# A helical minibinder against a DUF4145 domain protein

A single tryptophan marked the binding site on the target, a DUF4145 domain-containing protein from Gammaproteobacteria. The rest of the site was mostly helical, with hydrophobic side chains interspersed with polar and charged ones. A 63-residue minibinder lay across it with two helices.

Target sequence: MNFEKLSQSWSELADLGAFAETYAHLDPQSSLVKLRCYVEKLVGVIYSELKLPTEPNSTFMDRLSNSSFTAVVPKVILDKLHAVRIYGNKAAHECVC

Starting binder: MMTKKETMEVLAVIFKKTAKDSKEAVKKLEKDPKPSSATKLLIALFKGFAEFYVRARKKLLAN

Predicted structure:
Amino acid sequence: MNFEKLSQSWSELADLGAFAETYAHLDPQSSLVKLRCYVEKLVGVIYSELKLPTEPNSTFMDRLSNSSFTAVVPKVILDKLHAVRIYGNKAAHECVC
Amino acid sequence: MMTKKETMEVLAVIFKKTAKDSKEAVKKLEKDPKPSSATKLLIALFKGFAEFYVRARKKLLAN
Repeated sequence: MNFEKLSQSWSELADLGAFAETYAHLDPQSSLVKLRCYVEKLVGVIYSELKLPTEPNSTFMDRLSNSSFTAVVPKVILDKLHAVRIYGNKAAHECVC
Repeated sequence: MMTKKETMEVLAVIFKKTAKDSKEAVKKLEKDPKPSSATKLLIALFKGFAEFYVRARKKLLAN
């Protein structure tokens, strides 16, 4: 286990989670954006620690769909990661109009 | 375009379902009598994931 990198990643996850939790009622759009950041970091930790192959210029969608990733993550969790991706993107694009 | 109310409703559903599904995923992974370091990592991550979502849902609904 790469303790130094894992320890930093846990701290970042805690910070992102705390933001999403604290602002869910007050500013739910920012909360959902931070929740997406949280799950992106979580996925990154899984890739790094399990040494899953990474592609240059891969998107978050690409990483969630990768067969190596889907083999190790239960489908019900994968479905929820996609839900956060989709709704987090909608929250981040609220200023398009 | 999502309103504040619609976003809160999405968050509430995500928090509830993810907490439930993460707990179930941990139960399945914990059935391994000799877990690898990969399995141990996934258990720790999904346990933290579940606890976060339970707490977040409670705060969202406690208003």

Every structure and binding outcome here was predicted by computation, and none was measured. Each variant was compared with the parent sequence, meaning the best design up to that point, and edits always refer to the binder.

## The N-terminal end of the first helix

The binder with Met2Asn was predicted to underperform the parent sequence by a wide margin. Met2 had rested on target Tyr87 and made a backbone hydrogen bond to target Gln29. The variant had no reliable bound structure, perhaps because a short, polar asparagine could not replace methionine against an aromatic ring.

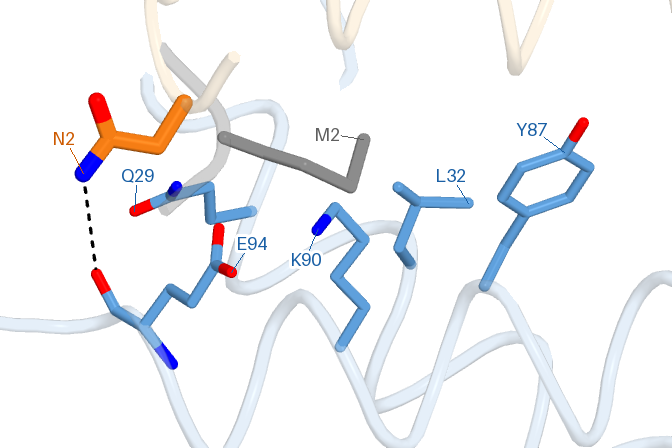
Met2Asn near target Gln29 and Tyr87, with the old side chain in gray, the new one in orange and target residues in blue. Here and below, any dashes link polar atoms that lie close in one sampled model; a bond that most other predictions lack is treated as absent in the text.

Introducing Lys4Trp brought a steep decline in predicted binding. Lys4 had leaned against target Pro28, and with tryptophan there the binder could not be placed with confidence. A rigid indole may have been too bulky for a spot that accommodated a flexible chain.

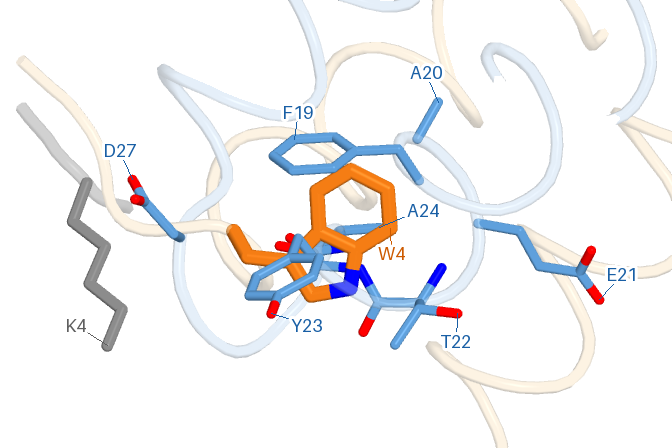
Lys4Trp overlaid on the parent pose, near target Tyr23, Ala24 and Asp27.

Phe15Arg was flagged as probably far looser than the parent sequence. Phe15 had covered target Ala24, and the arginine variant gave no dependable pose. An alanine methyl group offers nothing to offset a positive charge, which plausibly explained the loss.

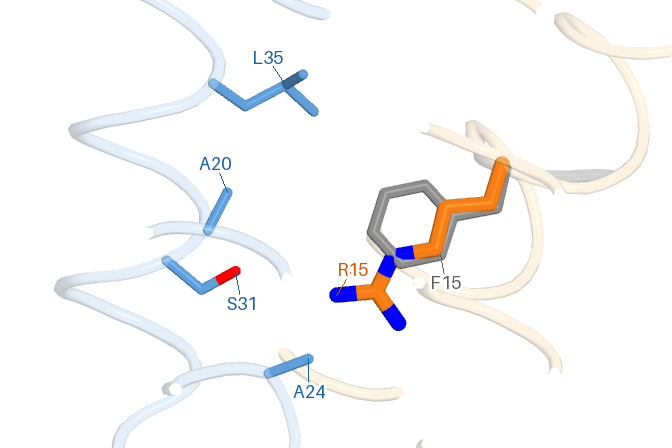
Phe15Arg with target Ala20, Ala24, Ser31 and Leu35.

## The second helix, from target Glu21 to Trp10

The binder with Phe52Leu and Ala56Arg fell far short of the parent sequence in the prediction. Phe52 had lain over target Gly17, Glu21 and Leu35, with Ala56 also against that glutamate. No convincing complex emerged. Arginine might have crowded a close approach, or leucine might have fitted poorly, but the two effects could not be separated.

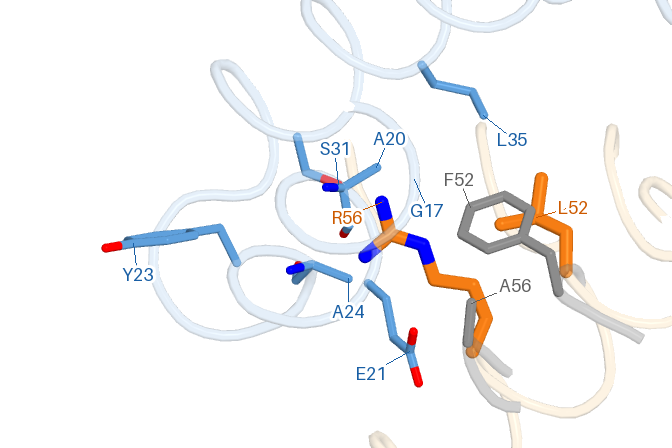
Phe52Leu and Ala56Arg overlaid on the parent pose, near target Gly17, Glu21 and Leu35.

Introducing Phe52Met gave an improvement in predicted binding, and the edit was carried forward. Methionine kept the contacts with target Gly17, Glu21 and Leu35 and also reached target Tyr38, while binder Ala44 met target Trp10. A flexible, unbranched chain probably followed this surface better than a flat ring.

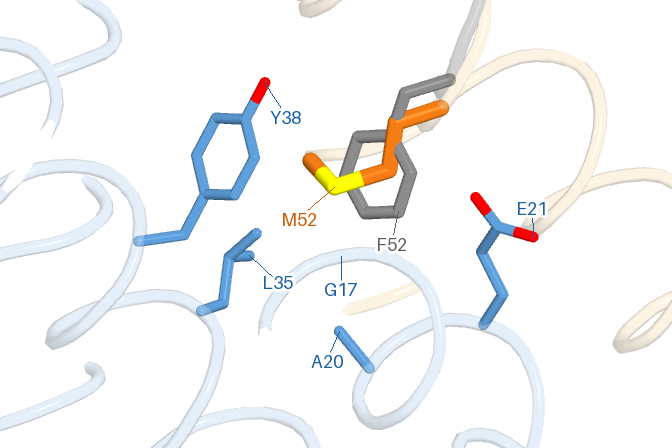
Phe52Met with target Gly17, Glu21, Leu35 and Tyr38.

Thr18Gln with Leu45Met was predicted to be much looser than the parent sequence. Thr18 had touched target Lys80, and Leu45 had sat among target Trp10, Leu42, Val45 and Ile46. That hydrophobic cluster may have preferred leucine's branched shape, although with paired edits and no trustworthy pose the cause remained open.

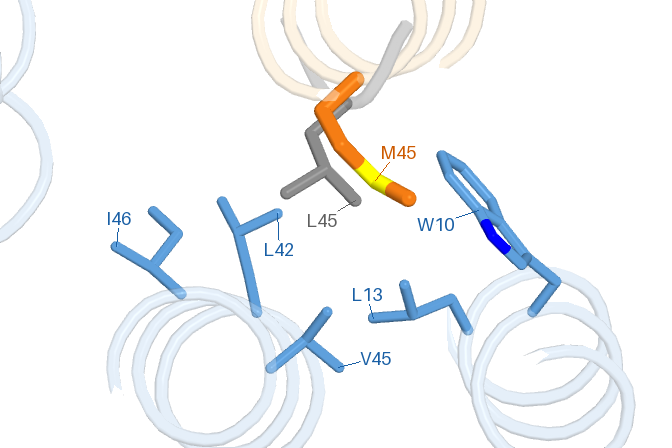
Leu45Met overlaid on the parent pose, among target Trp10, Leu42, Val45 and Ile46.

## The binder's N-terminus and the patch around target Ile77

The binder with Met1Asn roughly matched the parent sequence in predicted binding, so the parent stayed unchanged. Met1 had contacted target Glu94, whereas asparagine found no consistent partner. This terminal contact apparently contributed little.

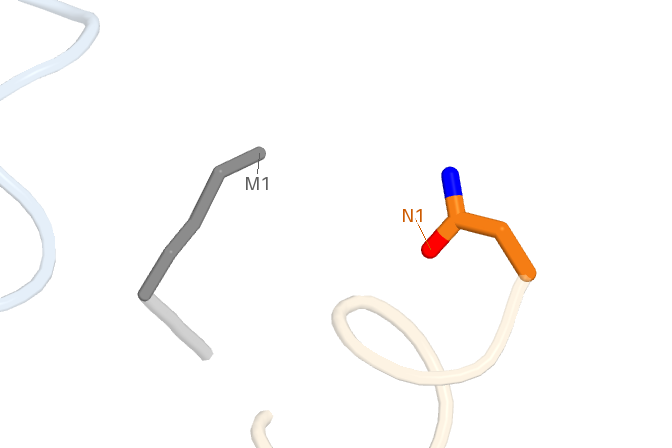
Met1Asn with the earlier binder overlaid on the new pose and no target residue close enough to draw.

Introducing Ala25Phe improved modelled binding, and this variant became the parent sequence. Both side chains met target Pro74 and Ile77, but the ring presumably covered their nonpolar surfaces more fully. Nearby, binder Phe46 exchanged target Pro74 for Leu42 and Ile46. Farther away, binder Leu11 left target Ala24, and binder Met52 left target Glu21.

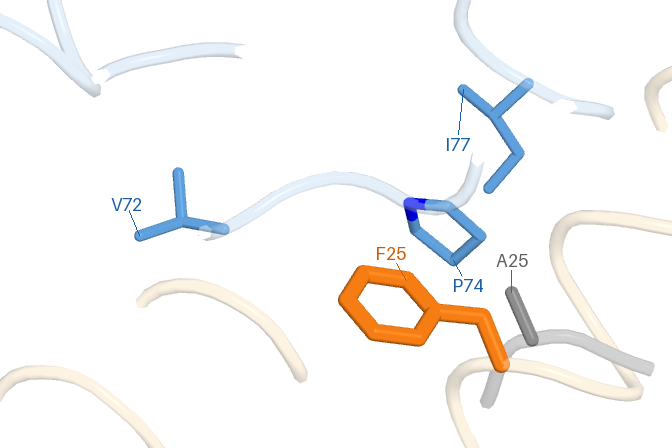
Ala25Phe beside target Val72, Pro74 and Ile77.

Met1Asn with Asp21Pro was flagged as probably far tighter than the parent sequence, and both edits were kept. Asn1 only grazed target Glu94. Pro21 retained the contact with target Val76 but gave up aspartate's salt bridge to target Lys80. Binder Leu11, Phe46 and Leu60 gained contacts with target Ala24, Val73 and His25, respectively. Since Met1Asn alone had been neutral, proline was the likelier cause. Its nonpolar ring may have suited the valine, or it may have reshaped the helix slightly.

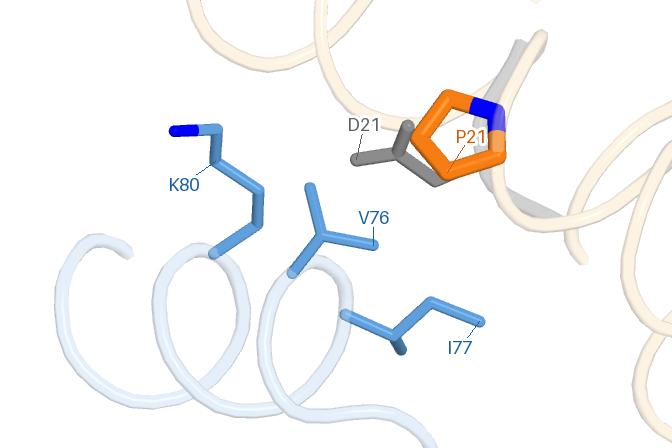
Asp21Pro with target Val76, Ile77 and Lys80.

## The hydrophobic surface around target Trp10 and Ile46

The binder with Phe46Met greatly underperformed the parent sequence in the prediction. Phe46 had spanned target Leu42, Ile46, Val73 and Ile77, and without it the binding mode became uncertain. Being hydrophobic was apparently not enough here, and the breadth of the ring may have mattered.

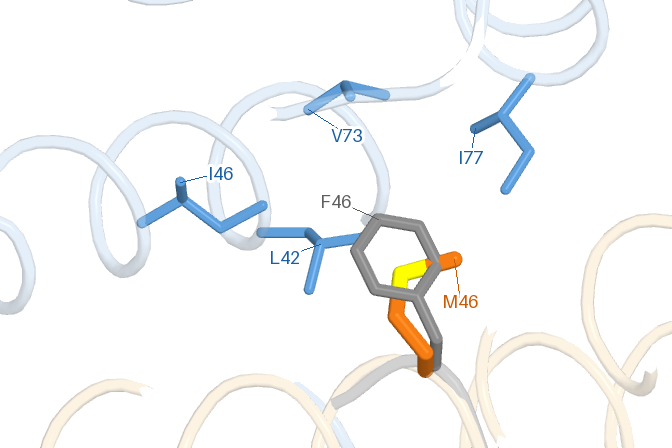
Phe46Met among target Leu42, Ile46, Val73 and Ile77.

Introducing Leu41Trp and Ala44Asn produced a sharp decline in computed binding. Leu41 had lain along target Val45 and Glu49, and Ala44 against target Trp10. No reliable pose remained. Both edits added bulk, so crowding was a reasonable explanation, though neither could be blamed individually.

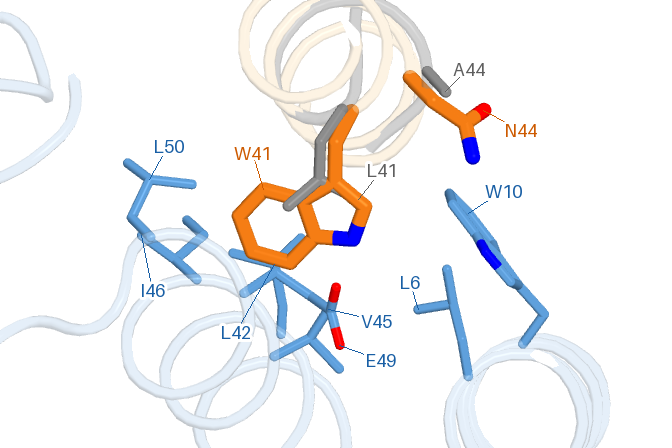
Leu41Trp and Ala44Asn overlaid on the parent pose, near target Trp10, Val45 and Glu49.

Leu45Lys was expected to bind far more loosely than the parent sequence. Leucine had nestled among target Trp10, Leu42, Val45 and Ile46, and the lysine variant found no convincing placement. Burying a charge among those side chains would probably have cost its hydration without supplying a partner.

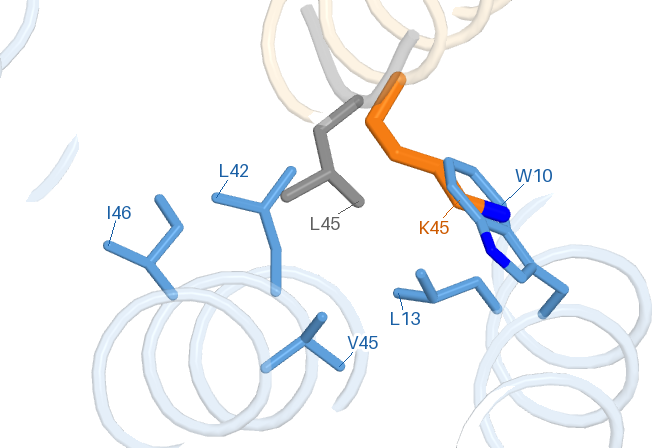
Leu45Lys overlaid on the parent pose, among target Trp10, Leu42, Val45 and Ile46.

## The first helix, from target Lys80 to Pro28

The binder with Lys17Glu and Ser22Ile was predicted to outbind the parent sequence, and both edits were carried forward. Lys17 had lain against the like-charged target Lys80, whereas Glu17 formed a salt bridge with it. Ile22 settled onto target Ile77, which serine had only brushed. Elsewhere, binder Leu42 gained target Leu50, binder Ile14 lost target Ala83, and binder Phe46 lost target Leu42 and Ile77. Both edits made chemical sense, but their shares were unknown.

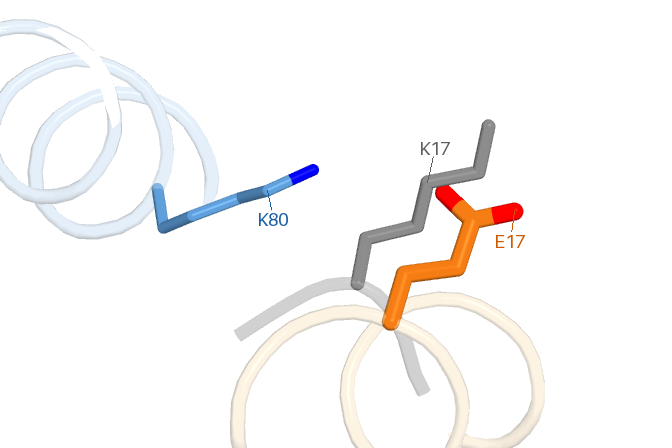
Lys17Glu beside target Lys80.

Introducing Ile22Lys caused a large drop in predicted binding. Ile22 had rested on target Ile77, and the lysine variant yielded no dependable complex. Because serine had been tolerated here earlier, the likely problem was a long, charged chain beside a nonpolar patch, beyond any lost packing.

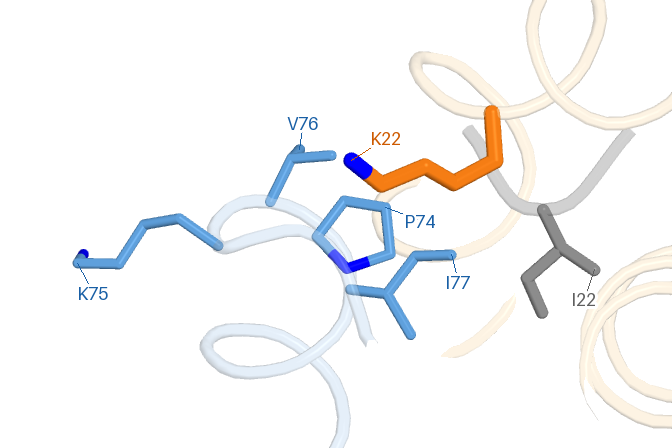
Ile22Lys overlaid on the parent pose, near target Pro74, Lys75, Val76 and Ile77.

Thr7Ile with Ile14Glu was flagged as probably indistinguishable from the parent sequence and was not kept. Ile7 preserved threonine's contacts with target Pro28, Gln29 and Leu32. Glu14 still touched target Val84 and added target Lys80, without a salt bridge. Binder Met2 moved its backbone hydrogen bond from target Gln29 to Glu94, and binder Met52 lost target Glu21 and Leu35. Gains and losses may have cancelled.

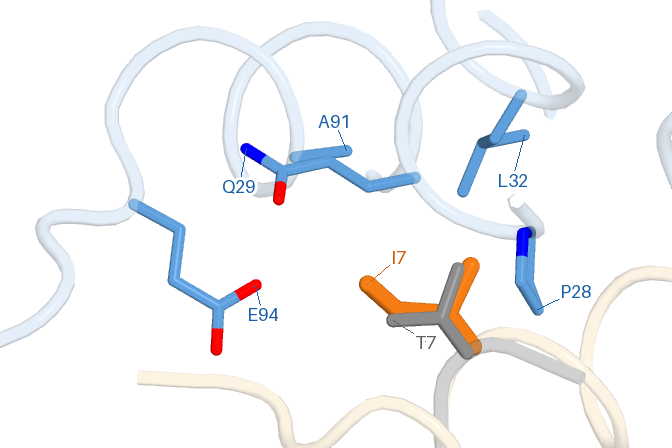
Thr7Ile with target Pro28, Gln29 and Leu32.

The binder with Leu11Met and Thr18Gln about equalled the parent sequence in modelled binding and was set aside. Met11 kept target Leu32 but traded target Ala24 and Pro28 for Ser31 and Leu35. Gln18 stayed against target Lys80 and added a hydrogen bond to its backbone. This tolerance of glutamine cast suspicion on Leu45Met in the earlier pairing, although the surrounding sequence differed.

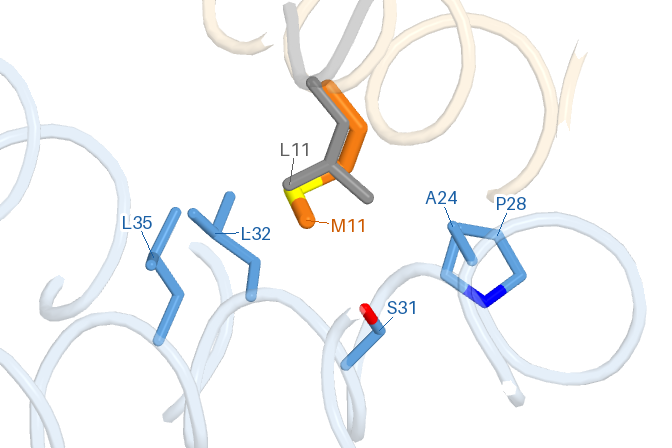
Leu11Met with target Ala24, Pro28, Ser31, Leu32 and Leu35.

## Target Ile46 and the edge at Glu21 and His25

Introducing Phe46Lys led to a severe decline in predicted binding. Phe46 had contacted target Ile46 and Val73 in this parent, and the variant could not be positioned reliably. Together with the methionine result, this suggested a need for a broad nonpolar side chain.

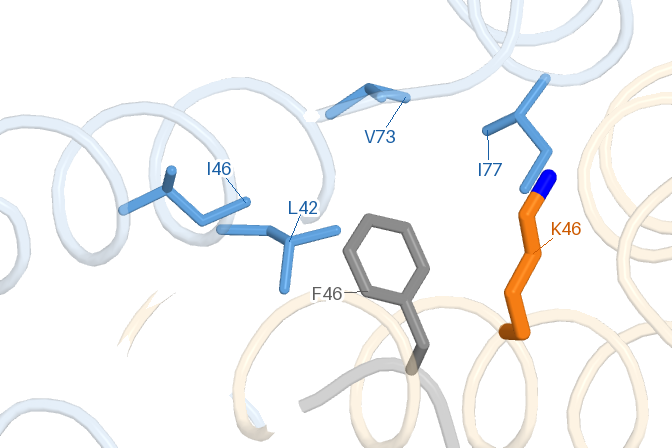
Phe46Lys overlaid on the parent pose, among target Leu42, Ile46, Val73 and Ile77.

Glu17Ser with Arg55Ala was predicted to be looser than the parent sequence. Ser17 made a hydrogen bond to target Lys80 in place of the salt bridge. Ala55 still touched target Glu21 but could not pair with its charge, and binder Lys59 lost its bridge to the same glutamate. Weaker charge pairing was the likely cause, though neither edit was tested alone.

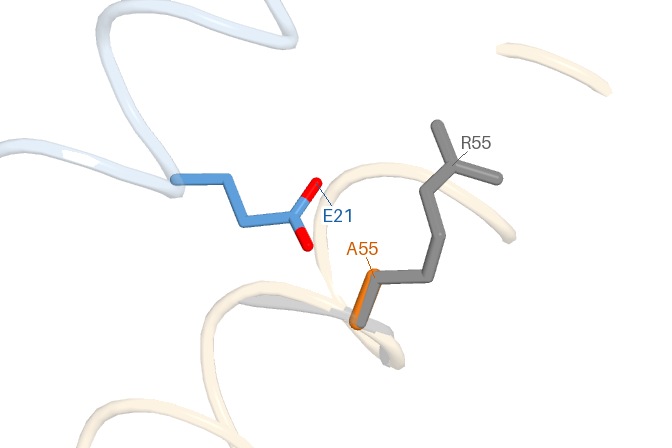
Arg55Ala beside target Glu21.

The binder with Met8Lys and Ile14Leu came out about level with the parent sequence in predicted binding and was not adopted. Lys8 kept methionine's contacts with target His25 and Pro28 and added a hydrogen bond to the histidine. Leu14 met target Val84 as isoleucine had. Preserved packing probably accounted for the similar result.

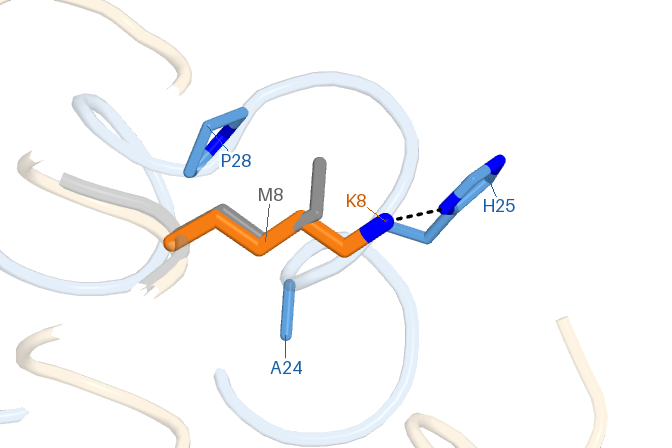
Met8Lys with target Ala24, His25 and Pro28.

## The interface as a whole

The best design overall carried Met1Asn, Lys17Glu, Asp21Pro, Ser22Ile, Ala25Phe and Phe52Met. It was predicted to bind far better than the starting binder, with a confidently modelled interface.

Final binder: NMTKKETMEVLAVIFKETAKPIKEFVKKLEKDPKPSSATKLLIALFKGFAEMYVRARKKLLAN

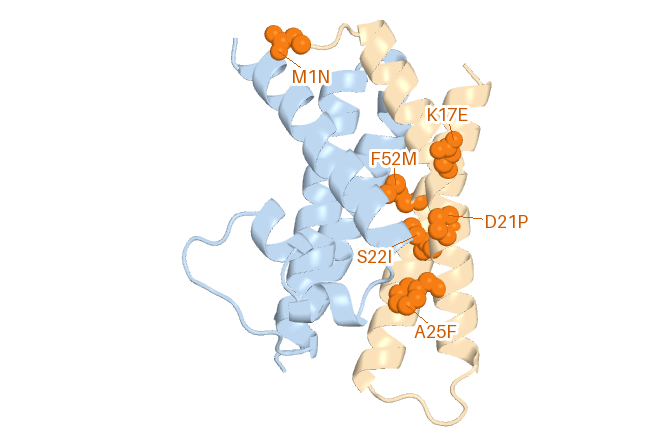
The whole final complex, with the target in pale blue, the binder in pale orange and side chains that differ from the start as orange spheres.

The predictions favored a hydrophobic core with closely matched shapes. On the binder's second helix, that meant leucine at 45 beside target Trp10, phenylalanine at 46 against target Ile46 and Val73, and methionine at 52 reaching target Tyr38. Binder Phe49 also sat in this core but was never varied. Along the first helix and its leading loop, they favored binder Met2 on target Tyr87, binder Phe15 on target Ala24, and binder Pro21, Ile22 and Phe25 over target Pro74, Val76 and Ile77.

Around the core, the predictions favored complementary charges, with binder Glu17 facing target Lys80 and binder Arg55 and Lys59 facing target Glu21, although that evidence came from paired edits. Binder positions 1, 7, 8, 11, 14 and 18 each accepted an alternative with little predicted change. The edits to avoid were a positive charge at binder positions 15, 22, 45 or 46, asparagine at 2, tryptophan at 4 and loss of the ring at 46. Less certainly, the predictions also argued against extra bulk at binder positions 41, 44 and 56.